Interviewer: What is the target, and where does the binder sit?

Designer: It is a dynein light chain from Digenea. A nanobody lies against a mostly helical face, where acidic and polar side chains mix with hydrophobic ones. All structures and binding outcomes here are computed, with no experiment behind them.

Interviewer: The target sequence is MDRSYGRALRSMNDRVNTCIVKCVDMSEEMQQEAIAVSTTALQEYNIEKDIAKYIKKEFDKQYGPPWHCIVGRNYGSYVTHEVNHFIYFYSGQTAILLFRSG

The starting nanobody, numbered sequentially like the target rather than by an antibody scheme, is QVQLQESGGGSVQAGGSLKLSCAASGRTRTFINIGWFRQAPGQDREFVATINVLGITKYADSVKGRFTISRDNAKNTGYLQMNSLKPEDTAVYYCAARGPGSRLPPGEYDYWGQGTQVTVSS

Predicted starting complex, target first:
């Protein structure tokens, strides 16, 4: 089981405007929430783990636990998720995986 | 408290251009939507343009092709580039924004600015 301990992402904040959704099973409204919450997280925190923690906690609050979030660069993933509760997207070079499963 | 502040308004001759900006005071979470509305004296406030956090836009028919809405998600700032202005565009322009986690119905806005006057003389 790997926990993400990220590098500082200060330069990545300048690339937030290039969000690209790669894979989604999520309503349009929830997608917009995910992008907005993640944009805030990328500005407030420099460490990938702290960014992921912020996003997960906001989604737990808004939509109910248990959400999971992984933030980083150049990683593979394979997860089981609840229907309509999965998004994987890039903000600049940062990949963000957010899903509900449990 | 989130307060929106418009800037960039003023007077211009017909055919001219203005660029409006909308910024939030203090620390704010990234907005879901940013929109522009306008109100001429004696008229109802009307929709001008909106842009969501993914960059998808919508325009009123009366401004299509002449106005361009944009945003900078990192700065949480919205912009309205107004080209080929007509006297009919004269109005107070209001910025509006919808925050994350809003419980308002879709298409409604949590925050409103005080407005900036745009006057287009013939």
């Amino acid at each position: 089981m790997d926990r993400s301990y990220g590098r500082a992402l200060r330069s990545m904040n300048d690339r937030v405007n290039t969000c690209i959704v790669k894979c989604v099973d999520m309503s349009e409204e929830m997608q917009q929430e995910a992008i907005a919450v993640s944009t805030t997280a990328l500005q407030e925190y420099n460490i990938e783990k702290d960014i992921a923690k912020y996003i997960k906690k906001e989604f737990d609050k808004q939509y109910g636990p248990p959400w999971h979030c992984i933030v980083g660069r150049n990683y593979g993933s394979y997860v089981t998720h609840e229907v309509n509760h999965f998004i994987y997207f890039y903000s600049g070079q940062t990949a963000i995986l957010l899903f509900r499963s449990g | 408290q989130v307060q929106l502040q418009e800037s960039g308004g003023g007077s211009v001759q017909a055919g001219g251009s203005l660029k409006l900006s909308c910024a939030a005071s203090g620390r704010t979470r990234t907005f879901i939507n940013i929109g522009w509305f306008r109100q001429a004296p004696g008229q109802d406030r009307e929709f001008v343009a909106t842009i969501n956090v993914l960059g998808i836009t919508k325009y009123a028919d009366s401004v299509k092709g002449r106005f361009t809405i944009s945003r900078d998600n990192a700065k949480n700032t919205g912009y309205l580039q107004m080209n080929s202005l007509k006297p009919e565009d004269t109005a107070v322009y209001y910025c509006a924004a919808r925050g994350p986690g809003s419980r308002l119905p879709p298409g409604e806005y949590d925050y409103w600015g005080q407005g900036t006057q745009v006057t287009v003389s013939s």

How do they meet?

Designer: The binder's CDR1 and CDR2 rest along the target helix that runs through Gln32 to Thr40, while CDR3 reaches Glu33. The binder's Arg27 and Arg29 form salt bridges with the target's Glu44 and Glu58, respectively.

Interviewer: How does L54Y+S102T alter the way the binder recognises the target?

Designer: Predicted recognition worsens sharply. In the parent sequence, our best design so far, Leu54 of CDR2 leans on the target's Ile35, and Ser102 of CDR3 grazes Glu33. The variant has no reliable placement. Tyrosine may be too bulky there, but the two substitutions can't be separated.

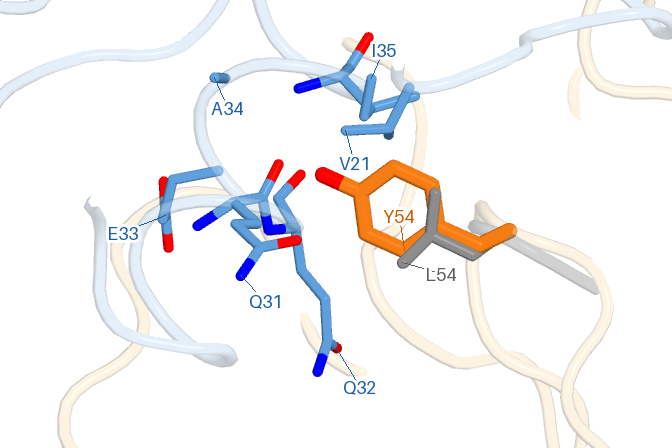
L54Y overlaid on the parent pose near target Val21 and Ile35, with the old side chain gray, the new one orange and target residues blue. Each close-up shows one of several predicted models, with close polar atoms joined by dashes; the discussion ignores those that don't recur across predictions.

Interviewer: So if I introduce V53W, does binding go down?

Designer: Yes, predicted binding drops steeply. Val53 of CDR2 nestles against the target's Gln32, Ile35 and Ala36. With tryptophan, no convincing complex emerges, which suggests too little room for a large ring against this helix.

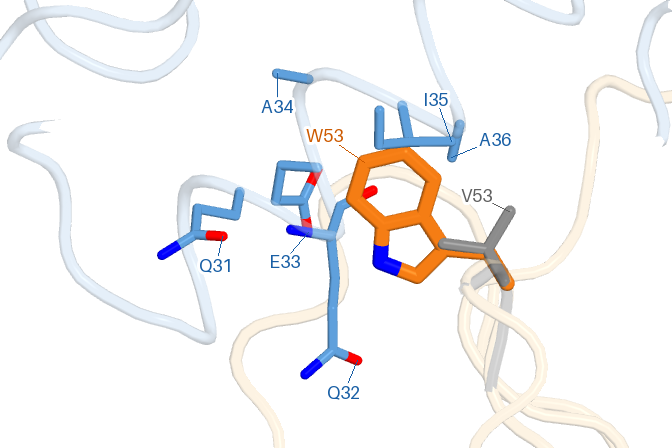
V53W overlaid on the parent pose beside target Gln32, Ile35 and Ala36.

Interviewer: If we make V53P+G99S, do we lose affinity?

Designer: Yes, expected affinity falls a long way, and the binder's position becomes uncertain. Proline replaces that same valine and may distort CDR2, while serine replaces a CDR3 glycine that only brushes the target's Glu33. Either could be responsible.

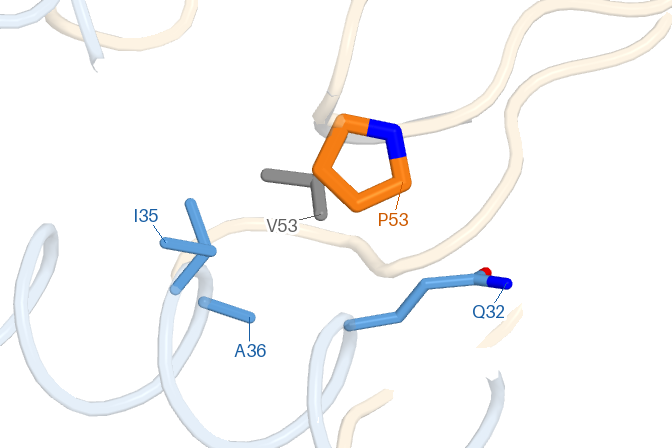
V53P overlaid on the parent pose, with target Gln32, Ile35 and Ala36.

Interviewer: What does R29Y+I32T do to recognition?

Designer: It worsens in the prediction, with no dependable pose. In CDR1, Arg29 touches the target's Thr40 and pairs with Glu58, while Ile32 lies against Gln32 and Glu33. Losing the charge, the hydrophobic bulk or both could explain it.

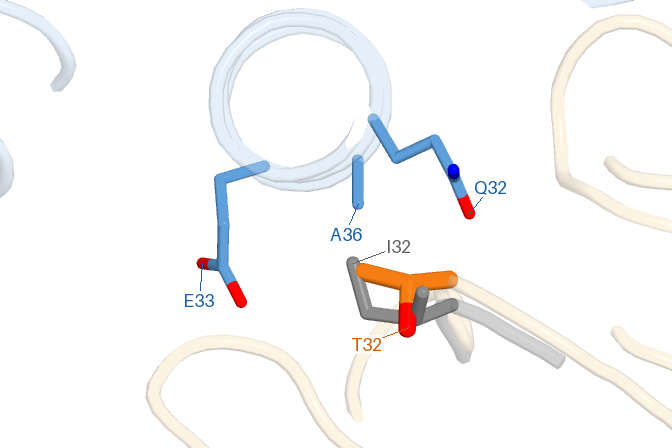
I32T beside target Gln32, Glu33 and Ala36.

Interviewer: Does binding go down with P100L+G101N?

Designer: Yes, modelled binding drops heavily. In CDR3, Pro100 skims the target's Glu33, and Gly101 hydrogen-bonds to it through the backbone. The variant finds no settled position. Proline and glycine both shape loops, so replacing them together may disturb that bond.

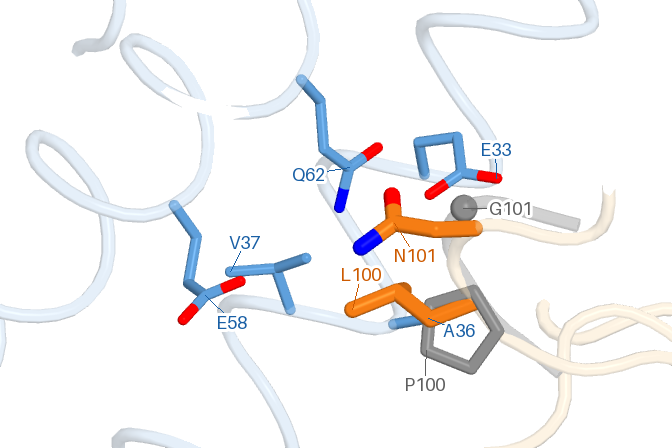
P100L+G101N overlaid on the parent pose near target Glu33, Val37 and Gln62.

Interviewer: Do we lose affinity with R29S?

Designer: Yes, predicted affinity falls greatly, and the pose is no longer trustworthy. Serine is too short and lacks the charge to pair with the target's Glu58. With Arg29 changed alone, the case for that salt bridge is stronger.

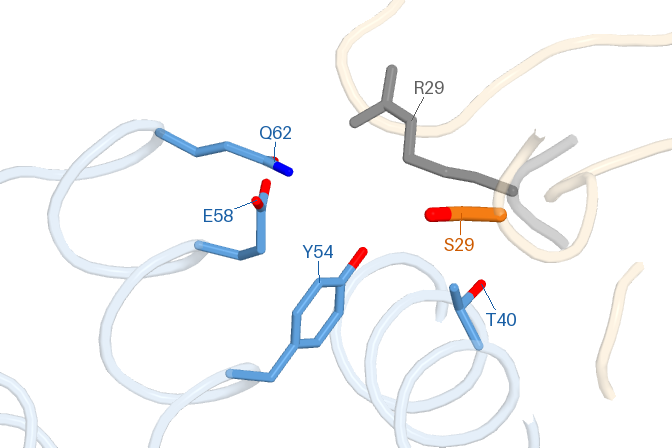
R29S overlaid on the parent pose, with target Thr40, Tyr54 and Glu58.

Interviewer: How does T30Q affect recognition?

Designer: Computed recognition is far worse. Thr30 of CDR1 fits against the target's Ala36 and Thr39 and hydrogen-bonds to Thr40 through both backbone and side chain. Glutamine yields no credible pose, probably because it is too long for such a close fit.

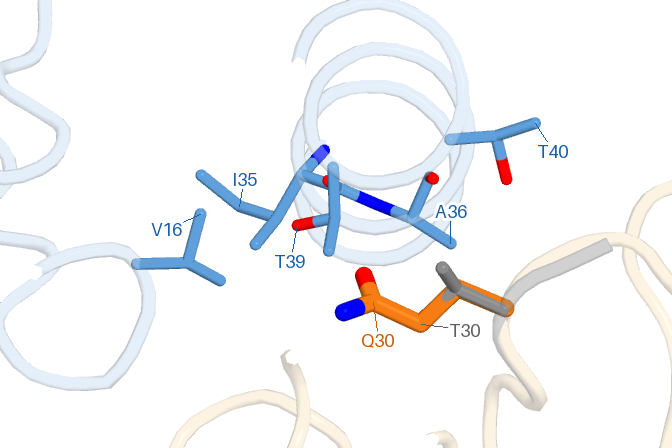
T30Q overlaid on the parent pose by target Ala36, Thr39 and Thr40.

Interviewer: If I introduce G101R, does binding go down?

Designer: Yes, it is predicted to drop sharply. Gly101 offers its backbone to the target's Glu33, and an arginine might seem suited to an acidic neighbour. Yet the variant can't be placed reliably, so nearby opposite charge evidently isn't enough.

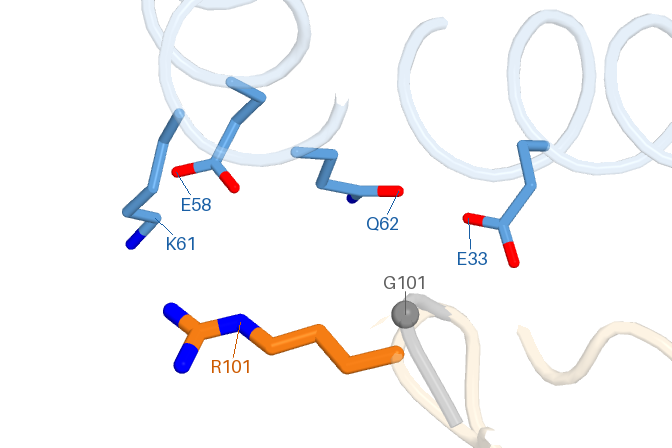
G101R overlaid on the parent pose among target Glu33, Glu58, Lys61 and Gln62.

Interviewer: If we make G99R, do we lose affinity?

Designer: No, we gain predicted affinity, and this becomes the parent sequence. Gly99 hardly meets the target's Glu33, and Arg99 makes no lasting contact, so the contacts don't explain it. Perhaps CDR3 stiffens, or positive charge suits this acidic face from a distance.

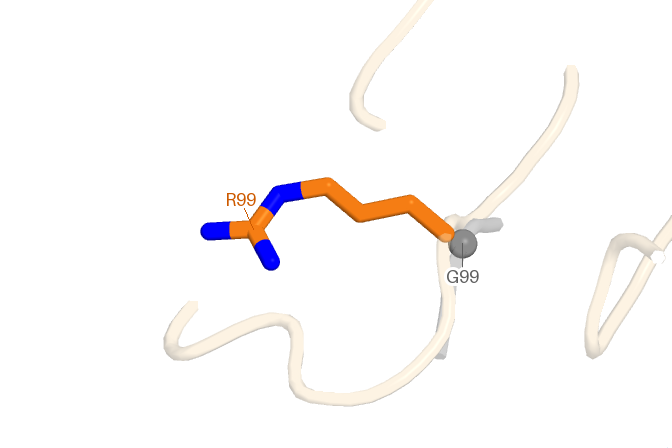
G99R, with no target residue close enough to draw.

Interviewer: How does G101F alter recognition?

Designer: Predicted recognition improves greatly, and we carry it forward. Phe101 keeps the backbone bond to the target's Glu33 and lays its ring against Glu33, Val37, Phe59, Gln62 and Tyr63. That partly aromatic patch plausibly suits a nonpolar ring better than arginine's charge. Elsewhere, the binder's Ile32 reaches the target's Glu29 and Arg98 forms a salt bridge with it, though framework Asn73 loses a backbone bond to the target's Asn17.

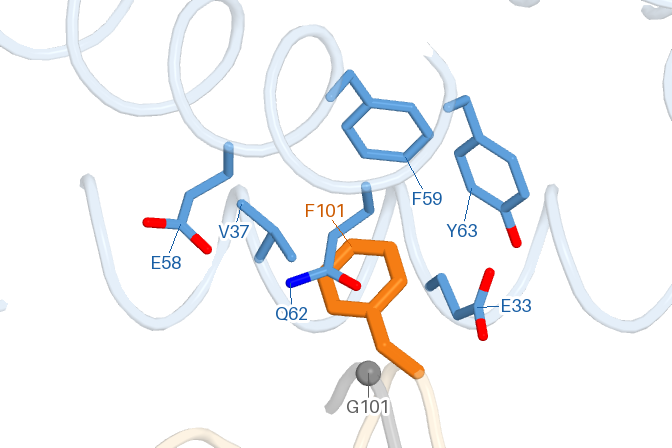
G101F among target Glu33, Val37, Phe59, Gln62 and Tyr63.

Interviewer: Does binding go down with N33T+L104R?

Designer: No, modelled binding goes up, and both join the parent sequence. Position 33 of CDR1 only grazes the target's Gln32 before and after, and position 104 of CDR3 makes no consistent contact. The new contacts are in the framework: Asp72 hydrogen-bonds to the target's Asn17, and Asn73 rests on Val16 and bonds to its backbone. The effect looks indirect, and neither substitution can be credited alone.

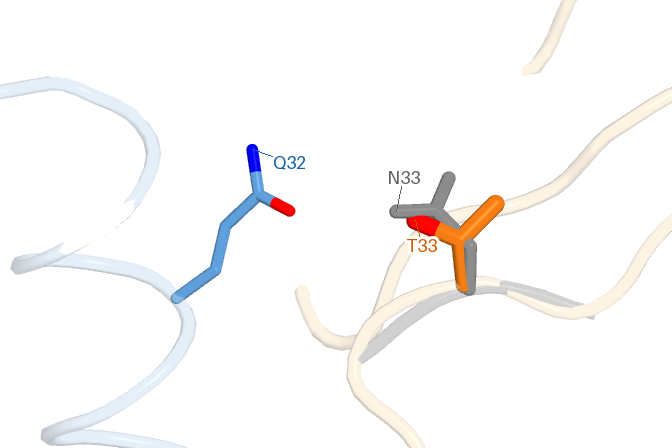
N33T beside target Gln32.

Interviewer: Do we lose affinity with I32Q?

Designer: Yes, expected affinity falls steeply. The binder's new glutamine still touches the target's Gln32 and gains a hydrogen bond to Glu33, but gives up isoleucine's packing against Glu29 and Glu33. The binder's Pro100 also loses its packing against Glu33, and Asn73 lets go of Val16. An exposed hydrogen bond seems a poor trade for hydrophobic fit.

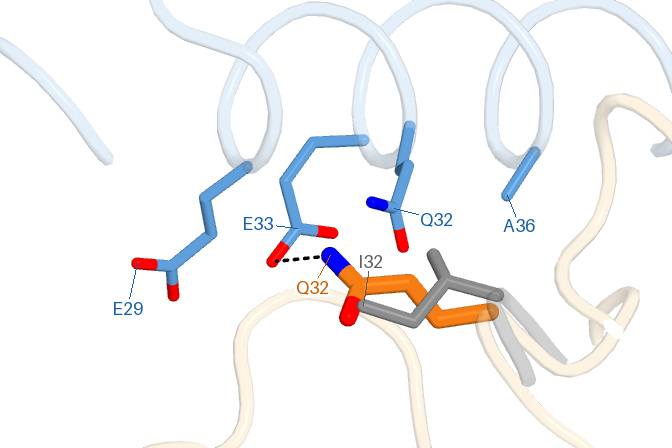
I32Q with target Glu29, Gln32, Glu33 and Ala36.

Interviewer: What happens to recognition with F101D?

Designer: It is predicted to worsen severely, leaving no convincing pose. Aspartate removes the ring that meets the target's Val37, Phe59 and Tyr63, and its charge is probably unwelcome near Glu33 and Glu58.

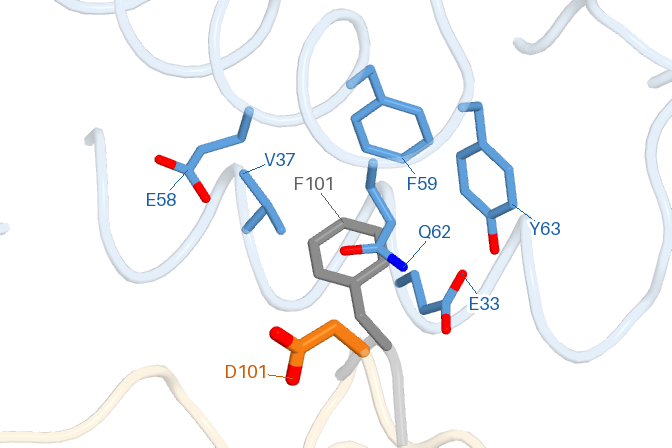
F101D overlaid on the parent pose near target Glu33, Val37, Glu58, Phe59 and Tyr63.

Interviewer: So if I introduce V53Y+L54D, does binding go down?

Designer: Yes, computed binding drops heavily, and the placement is unreliable. Both original CDR2 residues cover the target's Ile35. Tyrosine may crowd the helix, as tryptophan seems to, and aspartate puts a charge against a hydrophobic surface, but their effects are entangled.

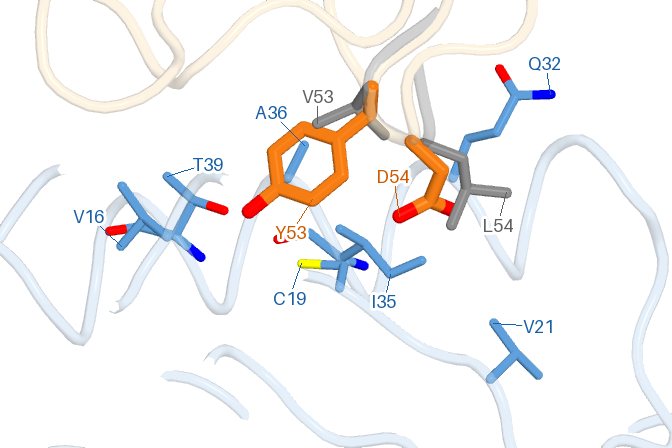
V53Y+L54D overlaid on the parent pose near target Val21, Gln32, Ile35 and Ala36.

Interviewer: If we make T30S, do we lose affinity?

Designer: Yes, predicted affinity falls. Ser30 still touches the target's Ala36 and Thr39 and keeps the backbone bond to Thr40, but the side-chain bond disappears, as do the contacts of the binder's Asn73 with Val16. Threonine's methyl group may hold its hydroxyl in the bonding orientation.

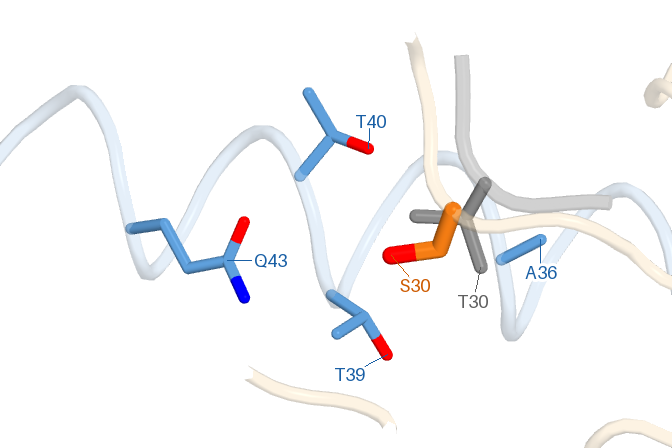
T30S beside target Ala36, Thr39, Thr40 and Gln43.

Interviewer: How does N52H change recognition?

Designer: Modelled recognition worsens. Histidine touches the target's Gln32 as asparagine does, and Leu54 of the same CDR2 loop newly reaches Val21. However, the binder's Asp72 loses its bond to Asn17, and Asn73 parts from Val16. The larger ring may shift the binder enough to loosen that framework edge.

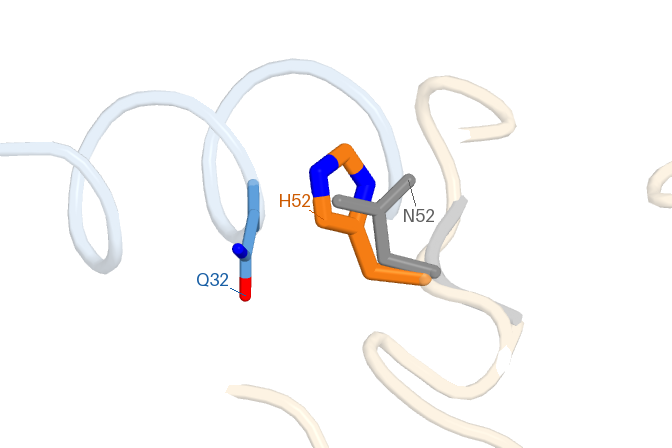
N52H beside target Gln32.

Interviewer: Does binding go down with F101N+R103K?

Designer: Yes, predicted binding drops a long way. Asn101 keeps the backbone bond to the target's Glu33, but of the ring's packing partners only Gln62 remains. Position 103 has no stable contact either way. The binder's Leu54 picks up Gln32, while Ile32 loses Glu29 and Asn73 loses Val16. The missing ring is the likelier cause, though it isn't isolated here.

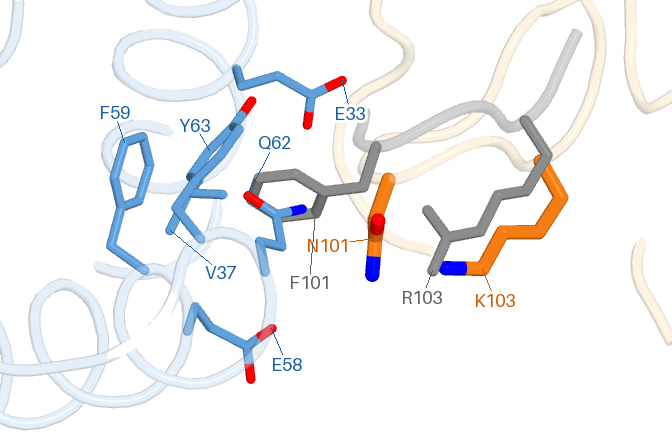
F101N+R103K with target Glu33, Val37, Phe59, Gln62 and Tyr63.

Interviewer: Which design is best overall?

Designer: The one carrying N33T+G99R+G101F+L104R. Its predicted binding is far better than the starting nanobody's, and its interface is modelled with confidence. Its sequence is QVQLQESGGGSVQAGGSLKLSCAASGRTRTFITIGWFRQAPGQDREFVATINVLGITKYADSVKGRFTISRDNAKNTGYLQMNSLKPEDTAVYYCAARRPFSRRPPGEYDYWGQGTQVTVSS

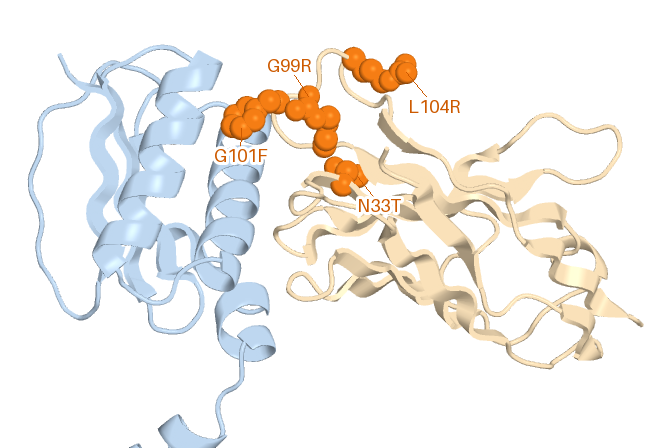
The final complex, with the target pale blue, the binder pale orange and side chains that differ from the start as orange spheres.

Interviewer: What does this target want from a binder?

Designer: The predictions favor an aromatic ring at binder position 101, phenylalanine here, meeting the target's Val37, Phe59, Gln62 and Tyr63 while its backbone bonds to Glu33. Along the helix, they favor close-fitting side chains: threonine at 30 to bond with Thr40, isoleucine at 32, asparagine at 52 and valine at 53. Leu54 covers the target's Ile35, though it is never changed alone.

The binder's Arg29 and Arg98 pair with the target's Glu58 and Glu29, although Arg29 also sits near the like-charged Lys61. Framework contacts with the target's Val16 and Asn17 accompany better predictions, and Arg99 seems to help indirectly.

The predictions argue against charge at binder position 101, a large ring at 53, glutamine at 30 or 32, histidine at 52, and trimming either Arg29 or Thr30 to serine.